An arginine sat in a loop at one end of this binding site, offering a positive charge beside a stretch of aromatic and aliphatic side chains. It belonged to our target, the autophagy protein ATG5 UblA domain-containing protein from Colletotrichum.

The target sequence, which may be a single domain, was: MDSIPQTLWDAKVPLHITHPSHPNTPLITSLPRFSYLALLVPRCSAFFRSQVSAFHHEELLLRNLPLGLLVDLYQPSLPWRLTVSDGDSWDISDTFLNCVKEVS

We began from this 92-residue minibinder: SELEEEIFEAVEELMREFEEKVRRFKSLEEVLEELEELTQEVMRVLRKAFKKWRFESEEDREEFMDVFFEVMVMLEEFARRLVREFIRRNSG

Structure prediction before any mutation:
Amino acid sequence: MDSIPQTLWDAKVPLHITHPSHPNTPLITSLPRFSYLALLVPRCSAFFRSQVSAFHHEELLLRNLPLGLLVDLYQPSLPWRLTVSDGDSWDISDTFLNCVKEVS
Amino acid sequence: SELEEEIFEAVEELMREFEEKVRRFKSLEEVLEELEELTQEVMRVLRKAFKKWRFESEEDREEFMDVFFEVMVMLEEFARRLVREFIRRNSG
Repeated sequence: MDSIPQTLWDAKVPLHITHPSHPNTPLITSLPRFSYLALLVPRCSAFFRSQVSAFHHEELLLRNLPLGLLVDLYQPSLPWRLTVSDGDSWDISDTFLNCVKEVS
Repeated sequence: SELEEEIFEAVEELMREFEEKVRRFKSLEEVLEELEELTQEVMRVLRKAFKKWRFESEEDREEFMDVFFEVMVMLEEFARRLVREFIRRNSG
């Protein structure tokens, strides 16, 4: 429980994101621990030219929770290798994106 | 500002209500599912506040973004703490 390294608190999580149809063209990015993968949906959708709506760790569909919590739960190797998919499982991405986009 | 304080008060109330509720949960899966619901409720607070916020200057925009990011940090810290405590209680 106290095993969470303090460097993860202050550092961004490096991500290696692929689409199954284009496995050799990864999106390489990073996000702070307090962020959500849902914020990457528009960027992933544009990059992969598809309607990205979900992220998988191996075969597991990730819940739309803070990225840092997901890292703590799954303890992945970094960069965290994620696969995107199509689907209507995440509604929060539109809410986050609209809120952030309207301000930025 | 008054709107900023309304946001934090609403978020803290949601978190307080959640913390009472989580004591009755029996599984980590239930905790995670309900944390997703809490996130949705918090985003509704932020969206309502966004519609009321005055964006007349760059300073107004920066202030809202500071509040938004602070709420996101609060959520991550809260969720991490509650999940850690749940696991501790159920591992010992």

Every structure and outcome here was predicted by computation, and none was measured at the bench.

Two binder helices faced the target. Helix 2 ran past that arginine, target Arg63, and on toward target Tyr36 and Phe96. Helix 3 came back alongside it, from target Val103 across Phe34 to Leu69. Each mutant was made from the best design so far, which I'll call the working design, and compared with it. All changes were to the binder.

## Mutant 1

Following Leu32→Asp, Arg61→Ala and Met72→Ile, the complex was predicted to be far less stable. Leu32, on helix 2, had rested against target Leu65 and Leu73. On helix 3, Arg61 had touched target Val103, and Met72 had covered target Phe34, Ser35 and Tyr36. The mutant could not be placed reliably. A charge among leucines is a plausible culprit, but we can't separate the three changes.

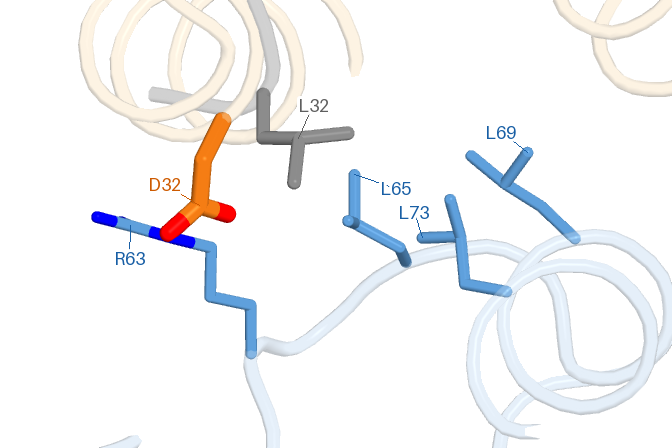
Leu32→Asp, laid onto the earlier pose, with the old side chain gray, the new one orange, and target Arg63, Leu65, Leu69 and Leu73 blue. These views use one predicted model apiece and draw its polar contacts as dashes; the text goes by what most predictions agree on, which may be fewer bonds.

## Mutant 2

The pair Glu77→Gln and Arg88→Lys is worth a look, because it left predicted binding about the same. On helix 3, Glu77 had touched target Trp9, and glutamine let that contact go. Position 88 had no lasting partner either way. Binder Phe50 and Phe68 also slipped from target Cys99 and Phe96, respectively, apparently at little cost. The working design stayed as it was.

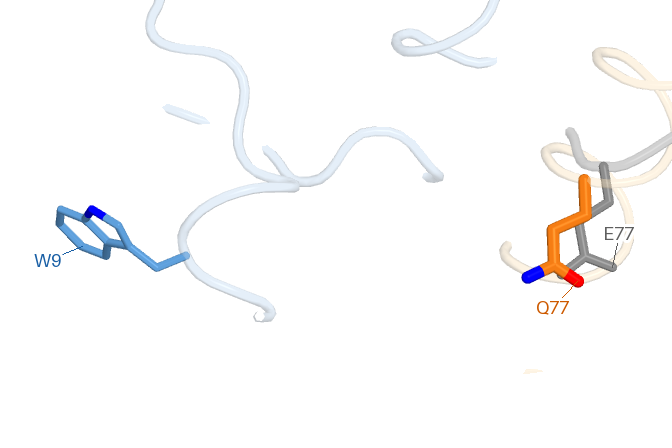
Glu77→Gln beside target Trp9.

## Mutant 3

Glu36→Asp gave what was probably a far worse binder, by prediction. From helix 2, Glu36 had lain against target Arg63 and Asn64, making a salt bridge to the first and a hydrogen bond to the backbone of the second. With aspartate, no dependable binding mode emerged. The charge was the same and the chain one carbon shorter, which suggests that reach mattered.

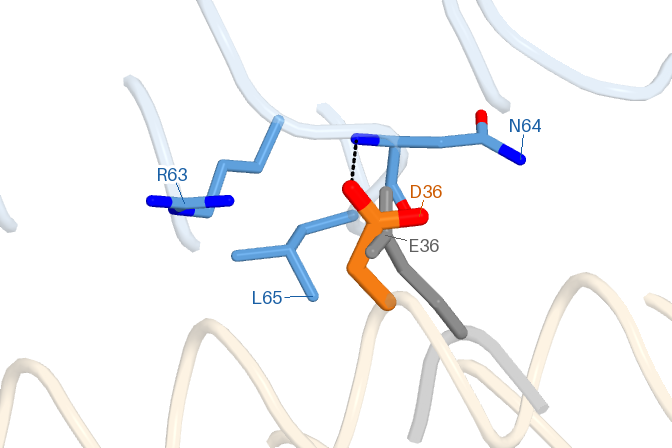
Glu36→Asp with target Arg63, Asn64 and Leu65.

## Mutant 4

After Ile87→Gly, the modelled complex was about equally stable. Ile87, late in helix 3, had leaned on target Met1, and glycine made no lasting contact. That peripheral touch seemed to contribute little. The change was not kept.

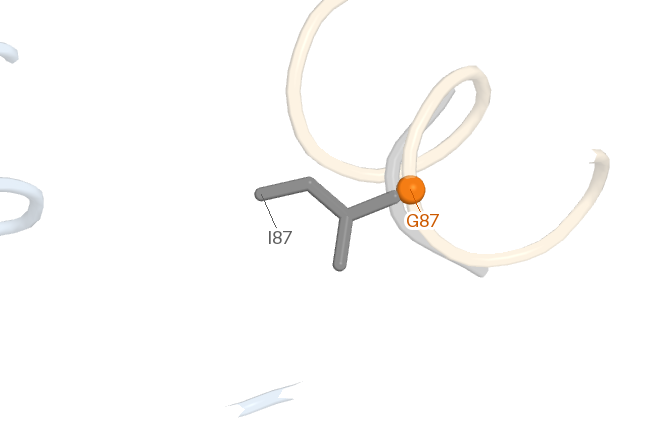
Ile87→Gly, with the old binder laid onto the new pose and no target residue near enough to draw.

## Mutant 5

Glu29→Gln with Leu35→Arg deserves a look, because it severely impaired predicted binding. Both sat on helix 2, where Glu29 had formed a salt bridge with target Arg63 and Leu35 had grazed target Leu65 and Leu69. The mutant found no convincing position. Removing a charge pair, putting a charge beside leucines, or both could have been responsible.

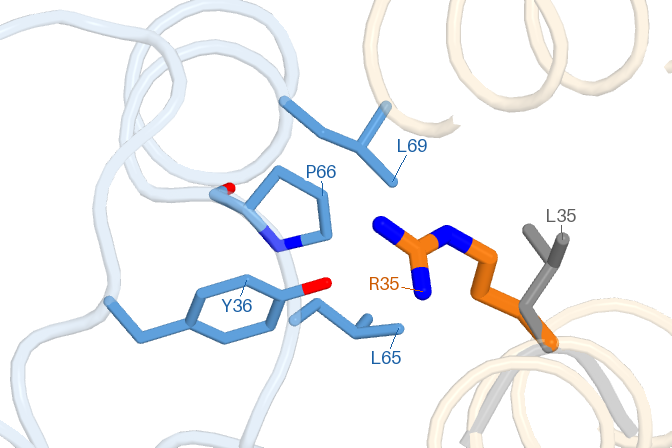
Leu35→Arg, laid onto the earlier pose, near target Tyr36, Leu65, Pro66 and Leu69.

## Mutant 6

The prediction for Met72→Val was a probably worse binder. Methionine had spanned target Phe34, Ser35 and Tyr36, while valine reached only Phe34. Binder Val73 picked up target Leu8, but binder Phe50 left target Cys99, and binder Glu76 lost its salt bridge to target Arg33. A short, branched side chain likely covered too little of this aromatic patch.

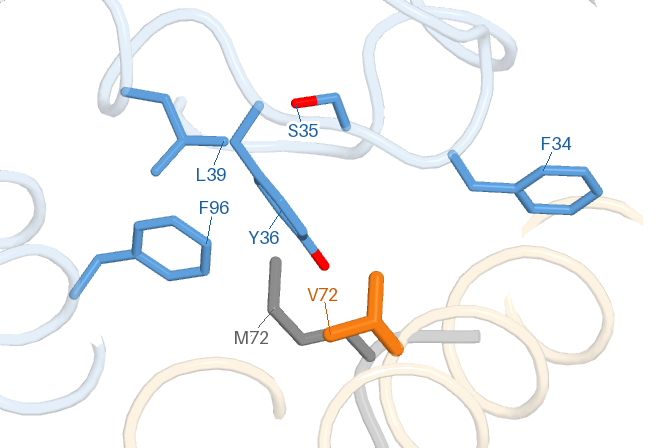
Met72→Val among target Phe34, Ser35, Tyr36, Leu39 and Phe96.

## Mutant 7

Following Leu35→Tyr, the computed complex was far less stable. Leucine had only brushed target Leu65 and Leu69, yet with tyrosine the binder's placement became uncertain. Such light contacts don't explain so large an effect. Perhaps there was no room for a ring, or the binder's own packing suffered.

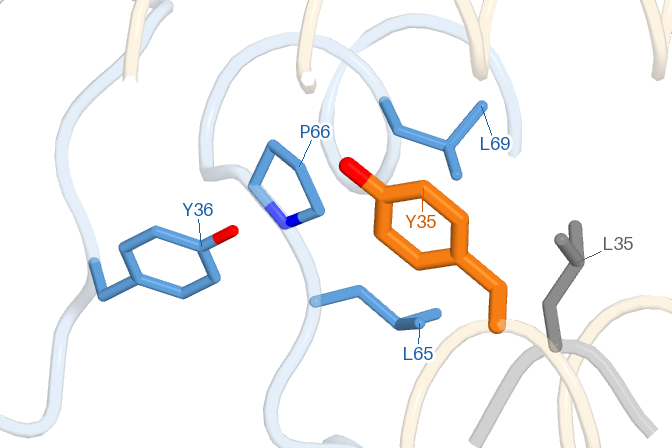
Leu35→Tyr near target Tyr36, Leu65, Pro66 and Leu69.

## Mutant 8

Glu36→Trp, Glu77→Leu and Ile87→Gly merit a look, because together they greatly weakened predicted binding. The original residues had met target Arg63 and Asn64, Trp9, and Met1, respectively, and no trustworthy arrangement remained. I suspect position 36, since glycine at 87 had been tolerated alone and the contact at 77 had seemed dispensable, but this mutant did not isolate it.

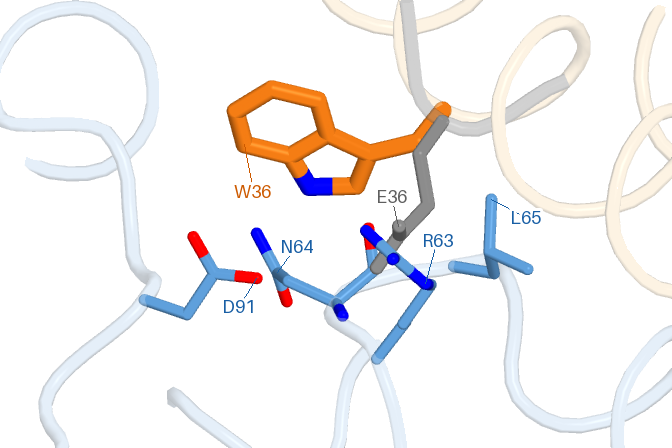
Glu36→Trp with target Arg63, Asn64, Leu65 and Asp91.

## Mutant 9

Glu29→Asp with Phe64→Trp was predicted to make a probably better binder. Asp29 kept the salt bridge to target Arg63, and Trp64, on helix 3, sat against target Cys99 as phenylalanine had. The larger ring may have covered more surface, but the unchanged partners don't explain the gain or tell us which change supplied it. Both entered the working design.

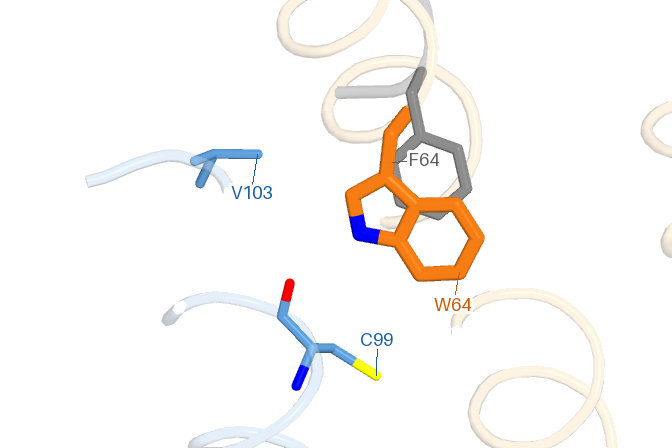
Phe64→Trp beside target Cys99 and Val103.

## Mutant 10

With Glu36→Asn, the complex was predicted to be far less stable. Glutamate had still held target Arg63 and the backbone of target Asn64, whereas the mutant had no well-defined position. Asparagine is both shorter and neutral. Because the charged aspartate had also fared badly, lost length is the simpler inference.

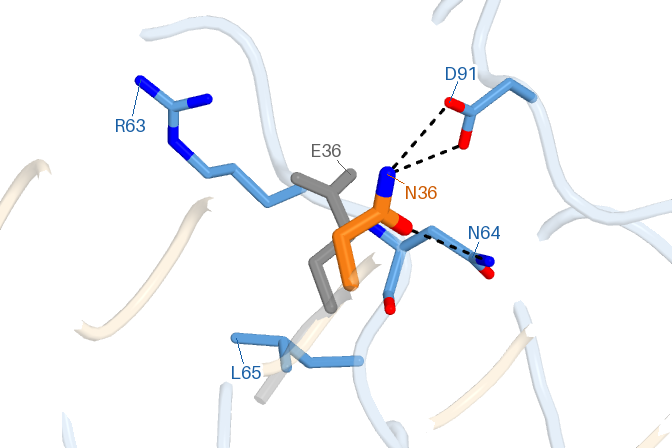
Glu36→Asn with target Arg63, Asn64, Leu65 and Asp91.

## Mutant 11

Met72→Ala with Leu75→Ile is worth a moment, because it impaired predicted binding. Methionine had lain on target Phe34 and Ser35, and alanine scarcely reached Phe34. Position 75, a turn along helix 3, skimmed target Tyr36 and Pro66 before and after. Binder Asp29 lost its salt bridge to target Arg63, and binder Arg61 left target Val103. This fitted a need for bulk at 72, though isoleucine may have contributed.

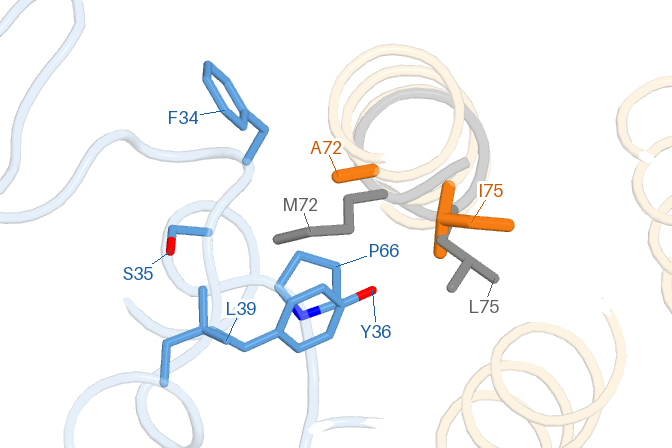
Met72→Ala and Leu75→Ile with target Phe34, Ser35, Tyr36, Leu39 and Pro66.

## Mutant 12

For Leu35→Trp, Phe50→Ile and Phe55→Arg, the computed verdict was probably a far worse binder. Leu35 had lightly touched target Leu65 and Leu69. Phe50, on helix 2, had covered target Cys99 and Glu102, and Phe55, in the following loop, had met target Val103. The mutant could not be positioned with confidence. Another ring at 35 recalled the tyrosine result, but losing two aromatic contacts could also have hurt.

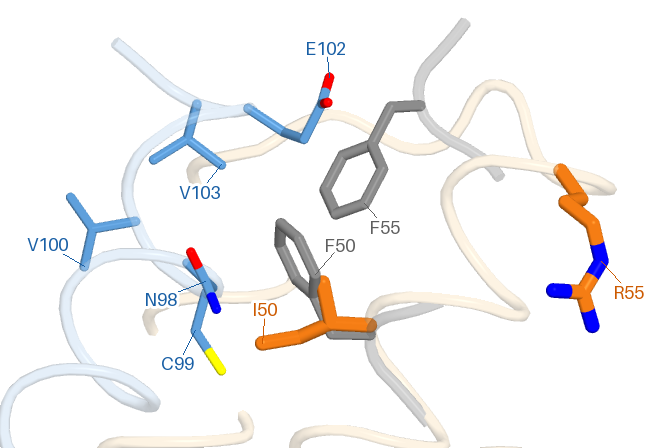
Phe50→Ile and Phe55→Arg, laid onto the earlier pose, near target Cys99, Glu102 and Val103.

## Mutant 13

Following Ala79→Leu and Val83→Asp, the modelled complex was far less stable. On helix 3, Ala79 had just reached target Pro66 and Leu69, while Val83 had rested on that same leucine. No reliable structure of the complex resulted. Leucine may have crowded a tight spot, and aspartate would have had to shed water against a nonpolar partner.

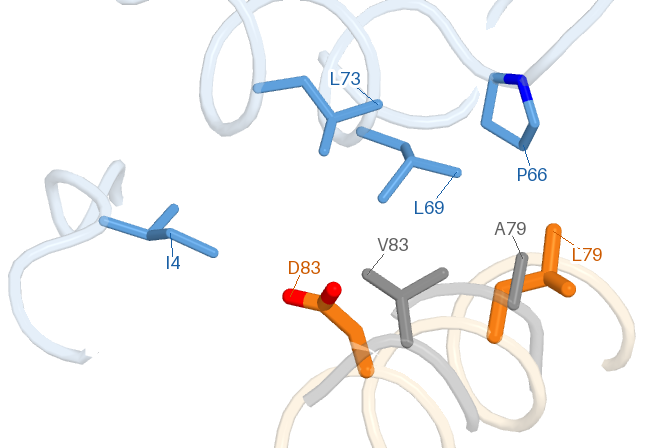
Val83→Asp and Ala79→Leu, laid onto the earlier pose, near target Ile4, Pro66, Leu69 and Leu73.

## Mutant 14

Phe68→Tyr deserves attention, because it weakened predicted binding. From helix 3, phenylalanine had pressed against target Phe96 and Cys99. Tyrosine only grazed those two, along with target Leu39 and Val100. Binder Thr39 and Met43 also came away from target Ile92, and binder Arg61 from target Val103. The added hydroxyl probably suited this hydrophobic patch poorly and shifted the surrounding fit.

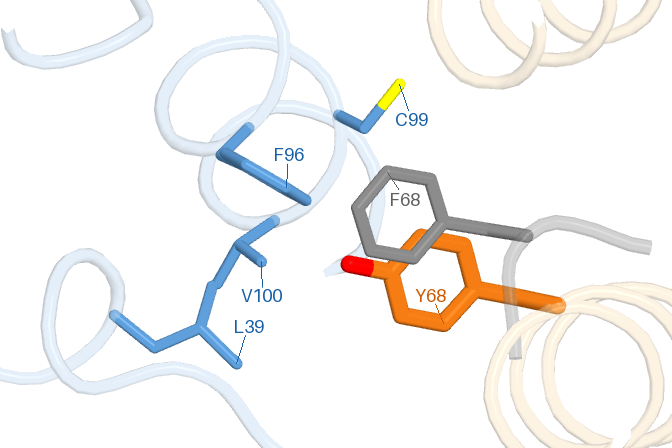
Phe68→Tyr among target Leu39, Phe96, Cys99 and Val100.

## Mutant 15

Glu76→Tyr came out in the prediction as probably a better binder. Glutamate, on helix 3, had made a salt bridge with target Arg33 and touched target Phe34 and Pro66. Tyrosine traded the bridge for a hydrogen bond and lay against target Arg33, Phe34, Pro66 and Gly68. Binder Phe69 also gained target Trp9.

A ring with a polar tip seemed to suit this mixed surface, covering its nonpolar part while still offering the arginine a partner. Tyr76 joined the working design.

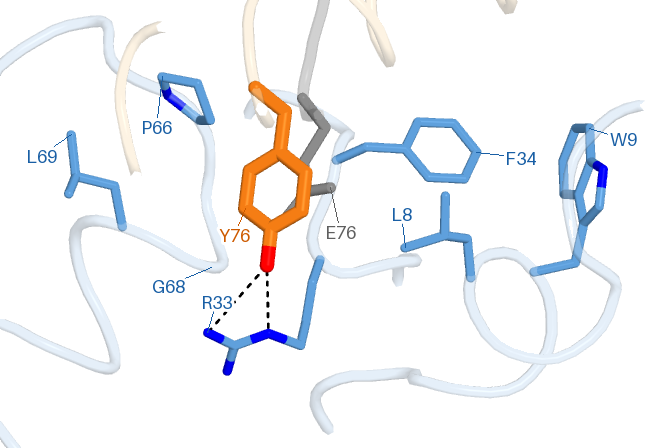
Glu76→Tyr with target Trp9, Arg33, Phe34, Pro66 and Gly68.

## Mutant 16

After Thr39→Asn, the complex was computed to be far less stable. Threonine, on helix 2, had sat against target Tyr36, and asparagine kept that contact and added a hydrogen bond to it.

Elsewhere, binder Tyr76 stopped lying against target Arg33, instead meeting target Leu69 and hydrogen bonding to target Asp72. Binder Phe68 lost target Phe96, binder Glu33 settled against target Arg63, and binder Arg80 moved away from the like charge of target Arg33. The contacts don't readily explain the size of the loss, though the rearranged aromatic packing may have outweighed the new hydrogen bonds.

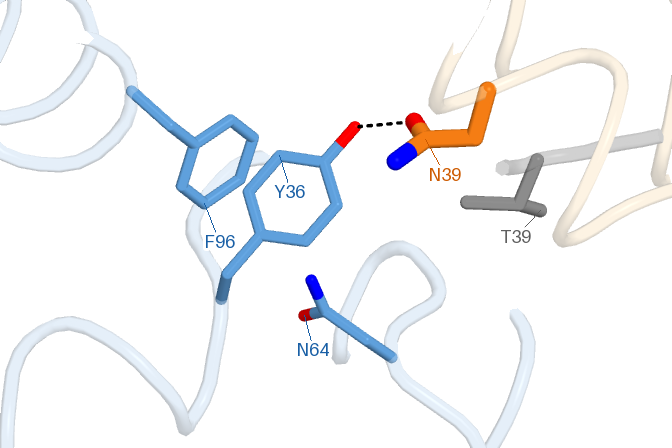
Thr39→Asn with target Tyr36, Asn64 and Phe96.

## Mutant 17

Met43→Phe, Trp64→Tyr and Met72→Phe are worth a look, because together they hardly moved predicted binding. On helix 2, Phe43 kept target Ile92 and added target Tyr36. Tyr64 gave up target Cys99. Phe72 retained methionine's contacts with target Phe34, Tyr36 and Leu39 but dropped Ser35. Gains and losses may have cancelled, or each may have been small. The working design was unchanged.

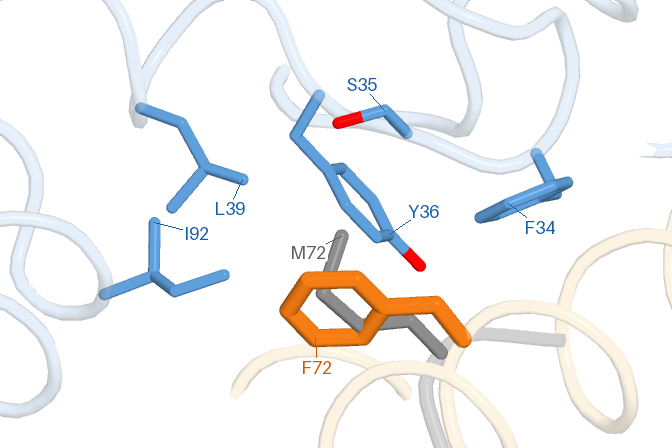
Met72→Phe with target Phe34, Ser35, Tyr36, Leu39 and Ile92.

## Mutant 18

Glu33→Asp, Gln40→Asn and Met72→Phe yielded what was modelled as probably a better binder. On helix 2, position 33 went from brushing target Arg63 to forming a salt bridge with it, while binder Glu36 lost its own bridge to that arginine. Position 40, previously without a steady partner, now grazed target Asp91. Phe72 kept target Tyr36 and Leu39 and exchanged Phe34 and Ser35 for Phe96. Binder Leu32 also gained target Arg63, and binder Phe69 gained target Leu39.

Either the new charge pair or the aromatic cluster could have helped, and no single change can take the credit. All three were carried forward.

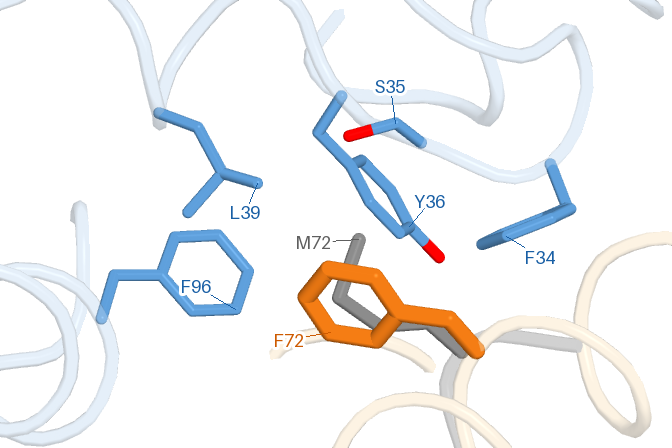
Met72→Phe with target Phe34, Ser35, Tyr36, Leu39 and Phe96.

## Mutant 19

Following Trp64→Tyr, the predicted complex was about equally stable. Tryptophan had rested on target Cys99. Tyrosine instead lay against target Glu102 and Val103, hydrogen bonding to the glutamate and to the valine's backbone. Binder Phe68 gained target Val103, while binder Phe50 lost target Glu102 and binder Phe69 lost target Leu39. It looked like an even trade, and Trp64 stayed.

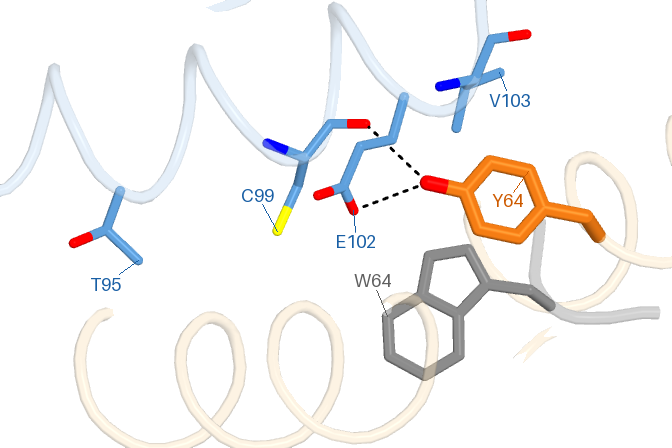
Trp64→Tyr with target Thr95, Cys99, Glu102 and Val103.

## What the predictions favored

The best design overall was mutant 18, which carried Glu29→Asp, Glu33→Asp, Gln40→Asn, Phe64→Trp, Met72→Phe and Glu76→Tyr. It was predicted to bind far better than the starting design, with a confidently modelled interface.

Its sequence was: SELEEEIFEAVEELMREFEEKVRRFKSLDEVLDELEELTNEVMRVLRKAFKKWRFESEEDREEWMDVFFEVFVMLYEFARRLVREFIRRNSG

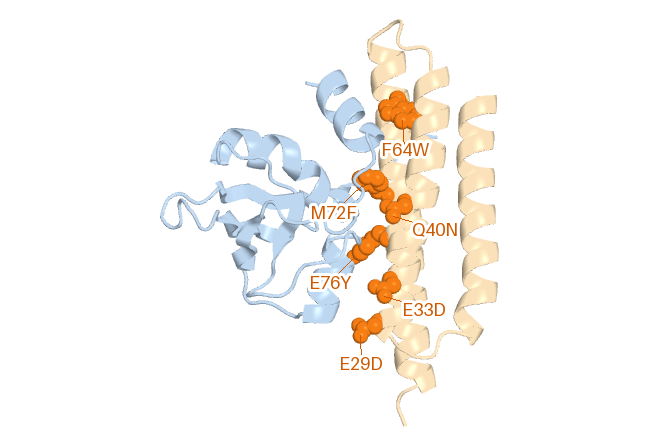
The whole final complex, with the target pale blue, the binder pale orange and the side chains that differ from the start as orange spheres.

So what did this target want? Around target Arg63, the predictions favored acidic binder residues, with Asp29 and Asp33 making the salt bridges. Binder position 36 called for glutamate, probably for its reach to the backbone of target Asn64. Nearby, binder Leu32 and Val83 gave the target's leucines nonpolar partners.

Across the middle, the predictions favored large hydrophobic side chains on the binder: phenylalanine at 68 against target Phe96 and Cys99, and methionine or phenylalanine at 72 over target Tyr36 and Leu39. Tyrosine at binder position 76, beside target Arg33 and Phe34, was the only improvement traced to a single change. Toward target Cys99 and Val103, binder position 64 accepted either tryptophan or tyrosine, while the outlying contacts from binder positions 77 and 87 seemed dispensable.

On the binder, the predictions argued against shortening 36 or 72, adding a hydroxyl at 68, putting asparagine in place of Thr39, and replacing Leu35 with a bulky ring. Less certainly, because those changes came in groups, they also disfavored charges at 32, 35 and 83, where the binder faced the target's leucines.